# Designing a nanobody against a Roadblock/LAMTOR2 domain protein

The target is a Roadblock/LAMTOR2 domain-containing protein from Caldisericota.

Target sequence: MEEFEQIIKYFAENIEGLIFAGLVGRDGLPISIIAKENLEKAESSAEIAEVYNSVQRTVKALQLGNLEELFFSTEKMGIFVVTVSENYFIALGMKNPANIGRARLETRRMIPKIKEMIK

Starting nanobody, numbered sequentially along the chain: QVQLAETGGGLVQPGGARTLSCAASESISSFNFLGWYRQAPGKPRELVAEIMSGGLKFYGDSLKGRFTISRDNAANTVNLQMNNLAPEDTALYYCNAERISGDEGYEYWGQGTQVTVSS

Co-folded model of the target and the binder:
């Protein structure tokens, strides 16, 4: 809803180099997504959800509990993903070099607020 | 060091209204988050209201509609308007500010101001 969009806009204003930010369901459907570049939002959400779900399956198979966060870096951007709830996660794409510390701090601060919004 | 000073507490009748004000020793525009929390005896501290840089507001459960947070840049204060007060609103009310610099957050608290709603 509109509140989720404002949180995502906050990330865009406060995380340097942000290319995209989204609150995404594990089914690959975005609740809210903002991209600064010409990015196919629905397809990108689905692809990131597949990565999240694959890593979560591995975490479960190894009996490590639940996935909390993951990060992967590419030639063009770093992608930071953090669990919000059983069914939702935040995904951030940042220009290299990605400030993972800032991304972690900003997302961690918003998780309790987002949890209240989706219950 | 940043200093926050709350004013406006006191005794109030049920159904009454009161405005709390928090003055900061630095420009309130320098903070990423400004807010009010409260703690009743025997209860944990809870969020009352928060305003982000950019203007997005969050309210604690059941307080939306009765309480309104705002910034007054001219007075350099963050204010909490409380309406239709009830005995359960009796608590020590704290001003809170957070500044995020790079990948570190800095949090500041006031001493608190007591609001007592007669039963």
């Amino acid at each position: 809803m509109e509140e989720f969009e404002q949180i995502i806009k906050y990330f865009a204003e406060n995380i340097e180099g942000l290319i995209f930010a989204g609150l995404v369901g594990r089914d690959g459907l975005p609740i809210s997504i903002i991209a600064k570049e010409n990015l196919e939002k629905a397809e990108s959400s689905a692809e990131i959800a597949e990565v999240y779900n694959s890593v979560q399956r591995t975490v479960k198979a190894l009996q490590l509990g639940n996935l909390e966060e993951l990060f992967f870096s590419t030639e063009k951007m770093g992608i930071f993903v953090v669990t919000v709830s059983e069914n939702y996660f935040i995904a951030l794409g940042m220009k290299n070099p990605a400030n993972i510390g800032r991304a972690r701090l900003e997302t961690r601060r918003m998780i309790p607020k987002i949890k209240e919004m989706i219950k | 060091q940043v200093q926050l000073a709350e004013t406006g507490g006191g005794l109030v009748q049920p159904g009454g209204a009161r405005t709390l004000s928090c003055a900061a020793s630095e420009s309130i525009s320098s903070f990423n988050f400004l807010g009010w929390y409260r703690q009743a005896p025997g209860k944990p501290r809870e969020l009352v209201a928060e305003i982000m840089s950019g203007g997005l507001k969050f309210y604690g459960d059941s307080l939306k509609g009765r309480f309104t947070i705002s910034r007054d840049n001219a007075a350099n204060t963050v204010n909490l308007q409380m309406n239709n007060l009830a005995p359960e609103d009796t608590a020590l009310y704290y001003c809170n500010a957070e500044r995020i610099s790079g990948d570190e957050g800095y949090e500041y608290w006031g001493q608190g101001t007591q609001v007592t709603v007669s039963s």

All structures and binding effects described here come from computational prediction, and none has been measured.

1. Leu56 to Tyr changes a CDR2 residue that lies against the target's Gln6. The mutant should bind much more avidly than the starting design, and it becomes the incumbent. Tyrosine keeps the same partner, so the contacts alone don't explain the gain, though a flat ring may cover this helix surface better.

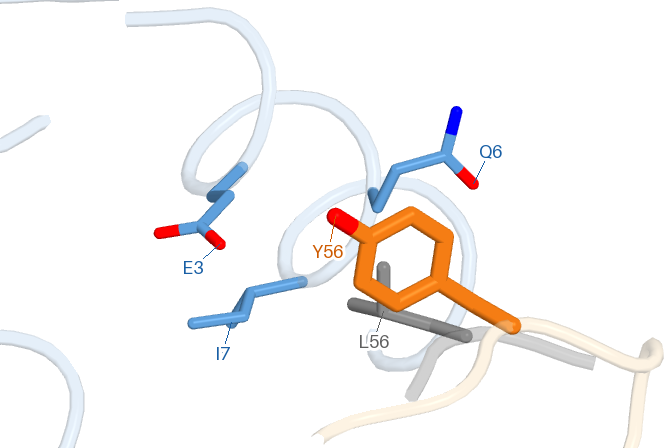
Leu56 to Tyr, with the old side chain gray, the new one orange and the target's Glu3, Gln6 and Ile7 blue. Dashes in these pictures mark polar contacts in a single prediction; the text counts only contacts that most of the models share.

2. Asn32 to Arg, in CDR1, replaces an amide that hydrogen-bonds to the target's Tyr10 and Asn14. With this change, the nanobody likely ranks below the incumbent as a binder. Arginine gains a salt bridge to the target's Glu106, but gives up Asn14 and brings positive charge near Arg109. The binder's Gly102 also loses its backbone hydrogen bond to the target's Arg102. These costs apparently outweigh the ion pair, and Asn32 stays.

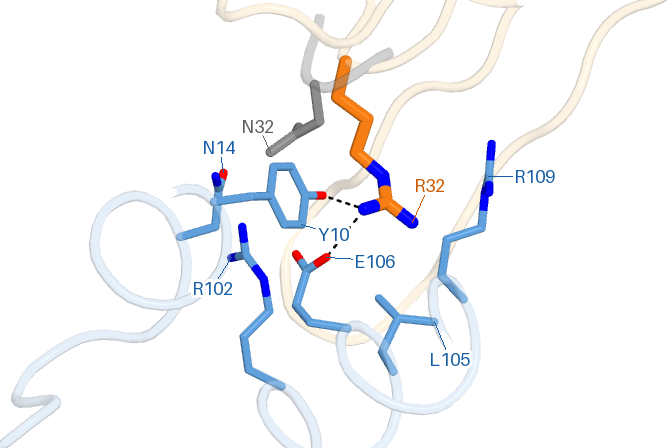
Asn32 to Arg, with the target's Tyr10, Asn14, Glu106 and Arg109.

3. Gly54 to Leu adds a side chain where CDR2 only grazes the target's Glu13. The change severely impairs predicted binding and is dropped. No reliable bound arrangement emerges, so there are no contacts to read, but leucine may be too large for the space.

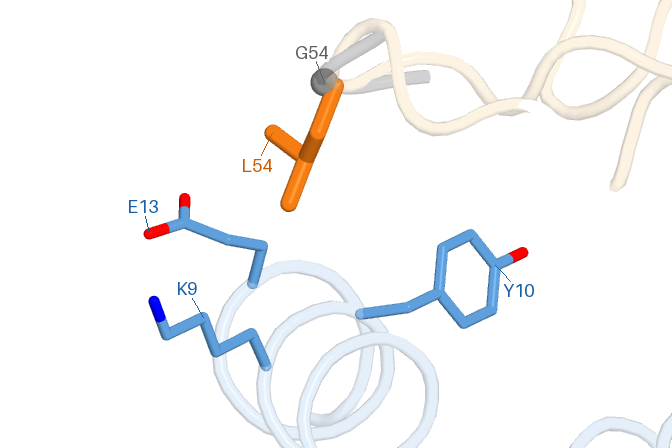
Gly54 to Leu, beside the target's Lys9, Tyr10 and Glu13.

4. Gly54 to Thr puts a shorter, polar side chain at the same spot near the target's Glu13. This mutant should bind far more avidly than the incumbent, and it takes over. Threonine rests on the target's Tyr10, while the binder's Met52 gains contact with Gln6 and its Glu98 with Arg109. I infer a small pocket of free space that threonine fills and leucine overfills.

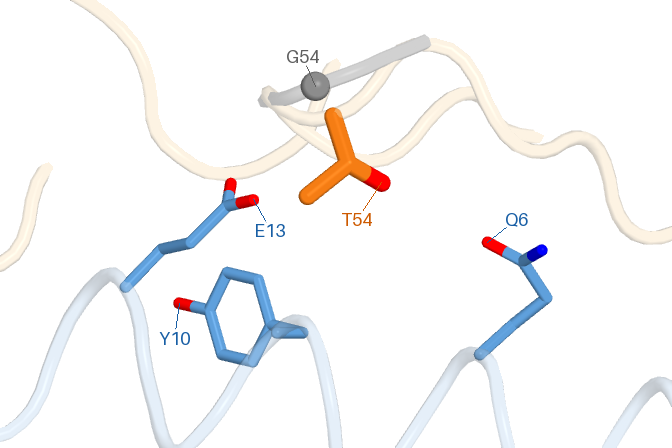
Gly54 to Thr, beside the target's Gln6, Tyr10 and Glu13.

5. Met52 to Ile alters a CDR2 residue touching the target's Gln6 and Tyr10. The variant likely ranks alongside the incumbent as a binder and is not adopted. Isoleucine holds on to Tyr10 and exchanges Gln6 for the target's Met110, which looks like an even trade between hydrophobic side chains.

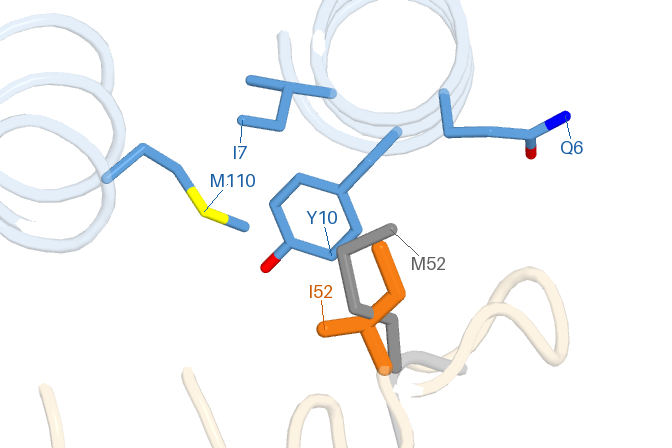
Met52 to Ile, with the target's Gln6, Ile7, Tyr10 and Met110.

6. Gly102 to Gln changes the CDR3 residue whose backbone hydrogen-bonds to the target's Arg102. Predicted binding hardly moves, so glycine stays. The bond survives and glutamine adds no contact, as one might expect when the main chain does the work.

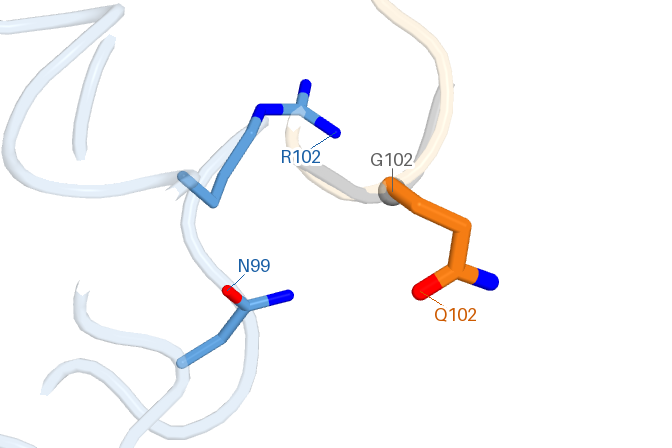
The binder's Gly102 to Gln, near the target's Asn99 and Arg102.

7. Gly105 to Ser, also in CDR3, changes a residue that just brushes the target's Leu105. The mutant should bind about as well as the incumbent, which remains in place. Serine makes fuller contact with that leucine, but probably buries too little surface to matter.

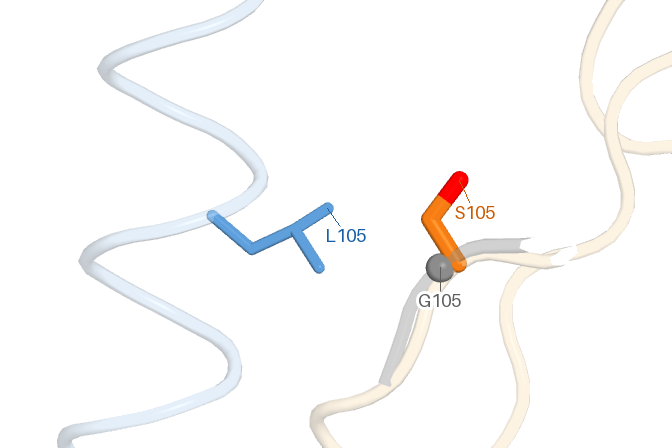
The binder's Gly105 to Ser, beside the target's Leu105.

8. Met52 to Ile and Ile100 to Met come together. In the incumbent, Met52 touches the target's Gln6 and Tyr10, and Ile100 of CDR3 lies against its Arg102 and Leu105. With both changes, the nanobody likely ranks higher as a binder, and both carry forward. Ile52 again meets Tyr10 and Met110. Met100 leaves Arg102 and spans the target's Leu105, Glu106 and Arg109, while the binder's Ser53 gains a hydrogen bond to Asn14. Since Ile52 alone was neutral, methionine's longer reach along the helix is a plausible cause, though it may need Ile52 as well.

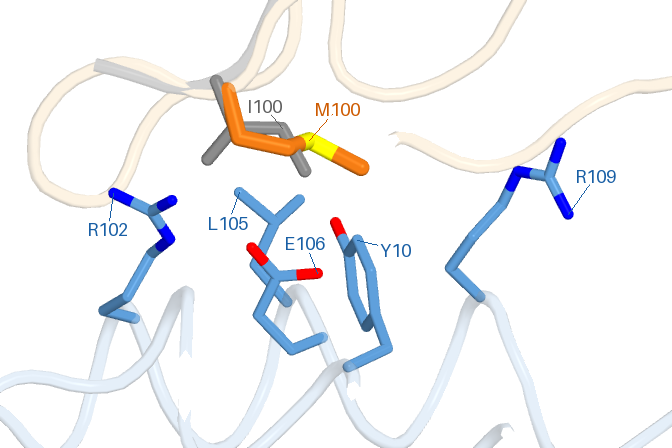
Ile100 to Met, with the target's Arg102, Leu105, Glu106 and Arg109.

9. Tyr56 to Phe removes the hydroxyl from a ring that now lies against the target's Glu3 and Gln6. Predicted binding is essentially unchanged, and tyrosine stays. Phenylalanine keeps those partners, suggesting that the ring matters more than the hydroxyl. Elsewhere, the binder's Phe58 picks up Glu3, while its Ser53 loses Asn14 and its Met100 loses Glu106.

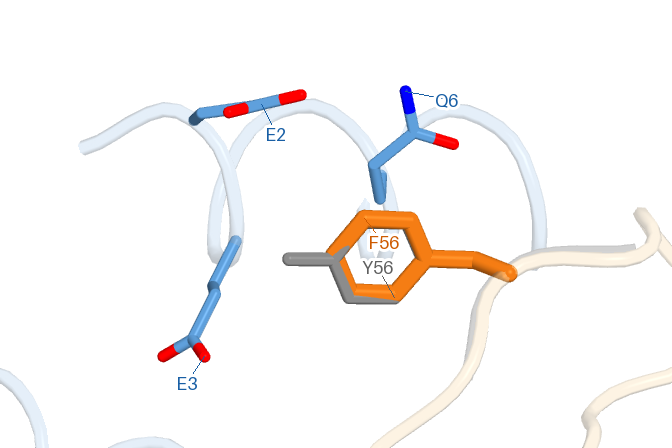
Tyr56 to Phe, beside the target's Glu2, Glu3 and Gln6.

10. Phe33 to Trp enlarges a CDR1 ring seated on the target's Tyr10, Arg109 and Met110. The mutant should bind much as the incumbent does, so it is set aside. Tryptophan trades Tyr10 for the target's Lys113, while the binder's Ile52 loses Met110 and its Phe58 loses Ile7. The site seems to accept a larger aromatic by rearranging, without net benefit.

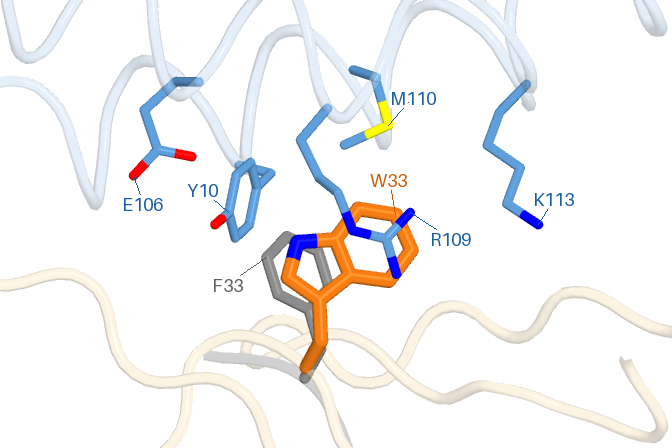
Phe33 to Trp, with the target's Tyr10, Arg109, Met110 and Lys113.

11. Phe58 to Leu replaces a CDR2 ring that contacts the target's Ile7, Lys113 and Met117. The variant likely ranks far below the incumbent as a binder, and Phe58 stays. Leucine retains only Lys113, and the binder's Met100 also slips off Glu106. Hydrophobicity alone seems insufficient here, since it apparently takes the breadth of a ring to bridge Ile7 and Met117.

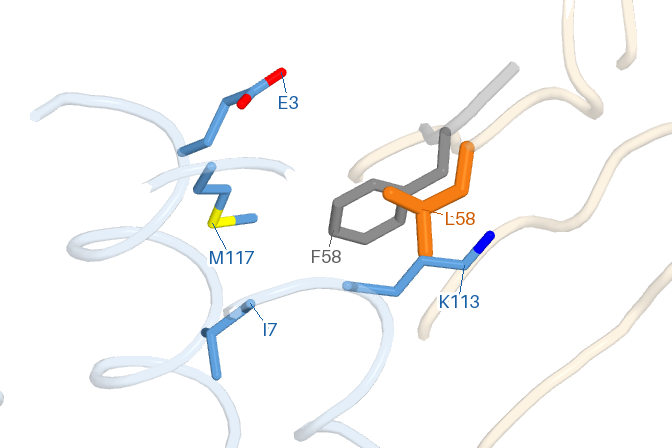
Phe58 to Leu, with the target's Ile7, Lys113 and Met117.

12. Ser101 to Asn changes a CDR3 residue in glancing contact with the target's Arg102. It leaves predicted binding about where it was and is not kept. Asparagine is just as peripheral. The binder's Met100 again loses Glu106, which suggests that this particular contact is dispensable.

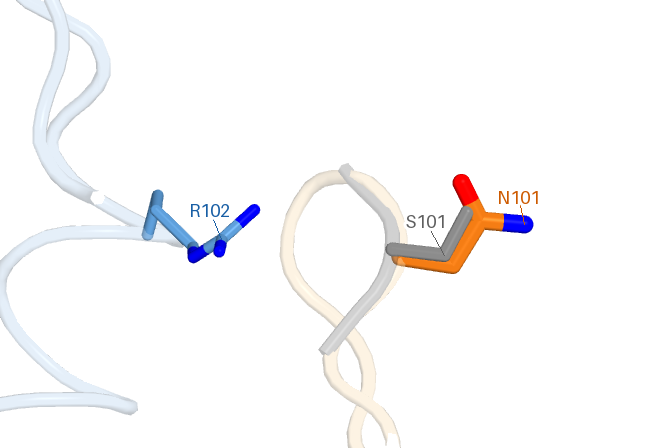
Ser101 to Asn, near the target's Arg102.

13. Gly105 to Arg returns to the CDR3 position that skims the target's Leu105. This mutant should bind roughly as the incumbent does, and glycine remains. Arginine lies against the leucine but puts its charge near the target's Arg109, and the binder's Met100 loses Glu106. Gains and losses may cancel, or, given the serine result, this position may simply matter little.

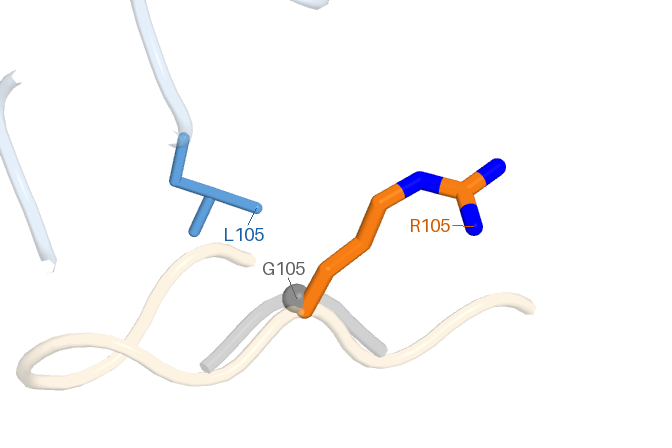
The binder's Gly105 to Arg, beside the target's Leu105.

14. Asn32 to Asp swaps the amide bonded to the target's Tyr10 and Asn14 for a carboxylate of similar size. The variant likely ranks far below the incumbent as a binder and is discarded. The complex can no longer be modelled with confidence. Aspartate cannot donate a hydrogen bond, and it would bring negative charge toward the target's Glu106. Together with the arginine result, this suggests a site suited to a small, neutral amide.

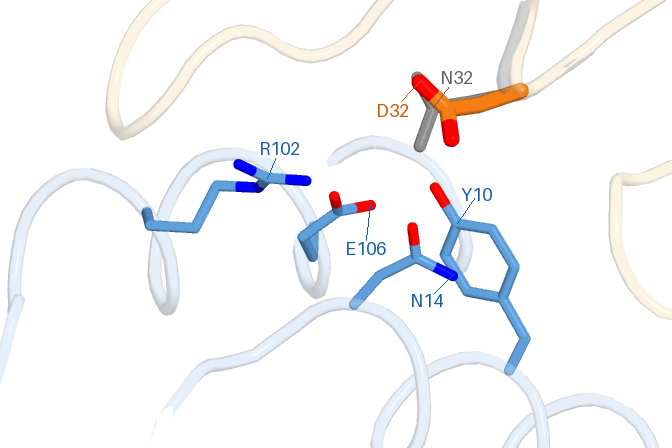
Asn32 to Asp, laid onto the earlier design's pose, with the target's Tyr10, Asn14, Arg102 and Glu106.

15. Asp103 to Pro replaces a CDR3 residue resting on the target's Gly101. The change weakens predicted binding, so aspartate stays. Proline makes only faint contact with the target's Leu105, and the backbone bond from the binder's Gly102 to the target's Arg102 disappears. The rigid ring probably bends the loop away from the shape that bond requires.

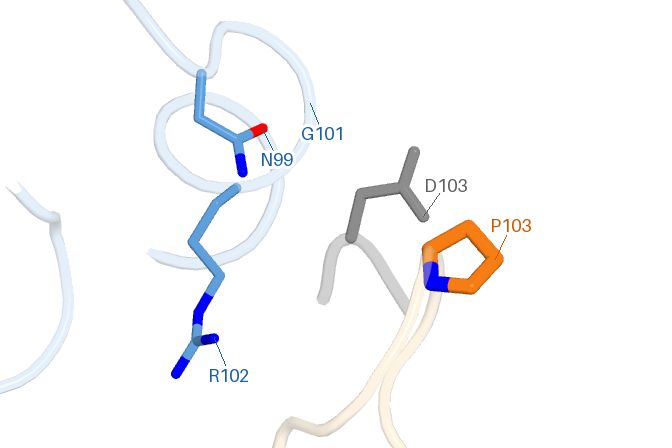
Asp103 to Pro, near the target's Asn99, Gly101 and Arg102.

16. Phe33 to Asn puts a small polar group in place of the ring on the target's Tyr10, Arg109 and Met110. The mutant should bind far less avidly than the incumbent and is dropped. It yields no dependable model of the complex. Since tryptophan was tolerated, the likely problem is the loss of a large nonpolar surface in the middle of the interface.

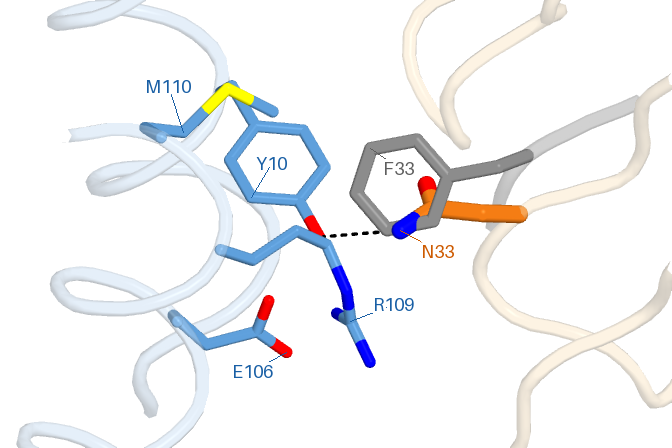
Phe33 to Asn, with the target's Tyr10, Glu106, Arg109 and Met110.

17. Phe33 to Ser and Ser53 to Phe together replace that same ring and the CDR2 serine that hydrogen-bonds to the target's Asn14. The variant likely ranks far below the incumbent as a binder, and neither change is kept. Again, no convincing bound structure is found. Losing the ring at 33 could be enough, judging by the asparagine variant, and Phe53 might crowd the target, but the effects cannot be separated.

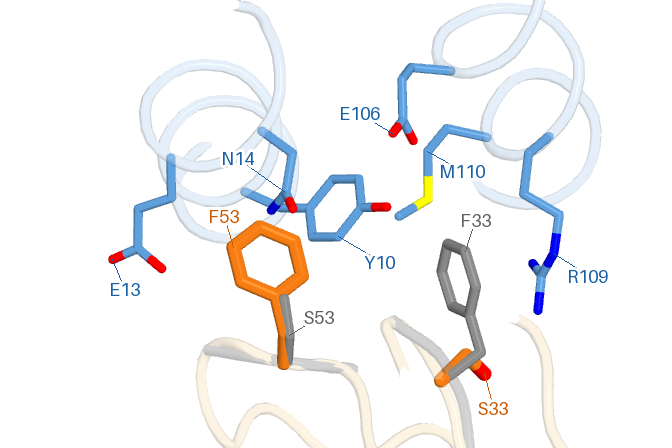
Phe33 to Ser and Ser53 to Phe, laid onto the earlier design's pose, with the target's Tyr10, Asn14, Arg109 and Met110.

The best design is variant 8, which carries Met52 to Ile, Gly54 to Thr, Leu56 to Tyr and Ile100 to Met. It is predicted to bind far better than the starting nanobody, with a confidently modelled interface.

Final sequence: QVQLAETGGGLVQPGGARTLSCAASESISSFNFLGWYRQAPGKPRELVAEIISTGYKFYGDSLKGRFTISRDNAANTVNLQMNNLAPEDTALYYCNAERMSGDEGYEYWGQGTQVTVSS

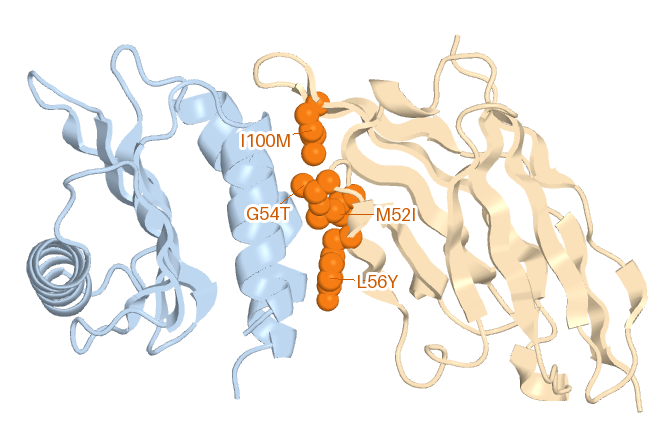
The final complex, with the target pale blue, the binder pale orange and the side chains that differ from the start as orange spheres.

On this largely helical face, the predictions favor aromatic rings at binder positions 33 (over the target's Tyr10, Arg109 and Met110), 58 (between Ile7 and Met117) and 56 (against Glu3 and Gln6). Around the target's Tyr10, they favor neutral asparagine at 32, compact threonine at 54 and an aliphatic residue at 52. In CDR3, methionine at 100 does well, at least alongside Ile52, while positions 101, 102 and 105 tolerate the changes tried without gaining from them. The binder's Glu50 pairs with the target's Arg109 and Lys113, and its Glu98 with Arg109, although neither glutamate was varied.

The predictions argue against small polar residues at binder position 33, leucine at 54 or 58, either charge at 32, and proline at 103, where the loop appears to need a shape that keeps its backbone bond to the target's Arg102.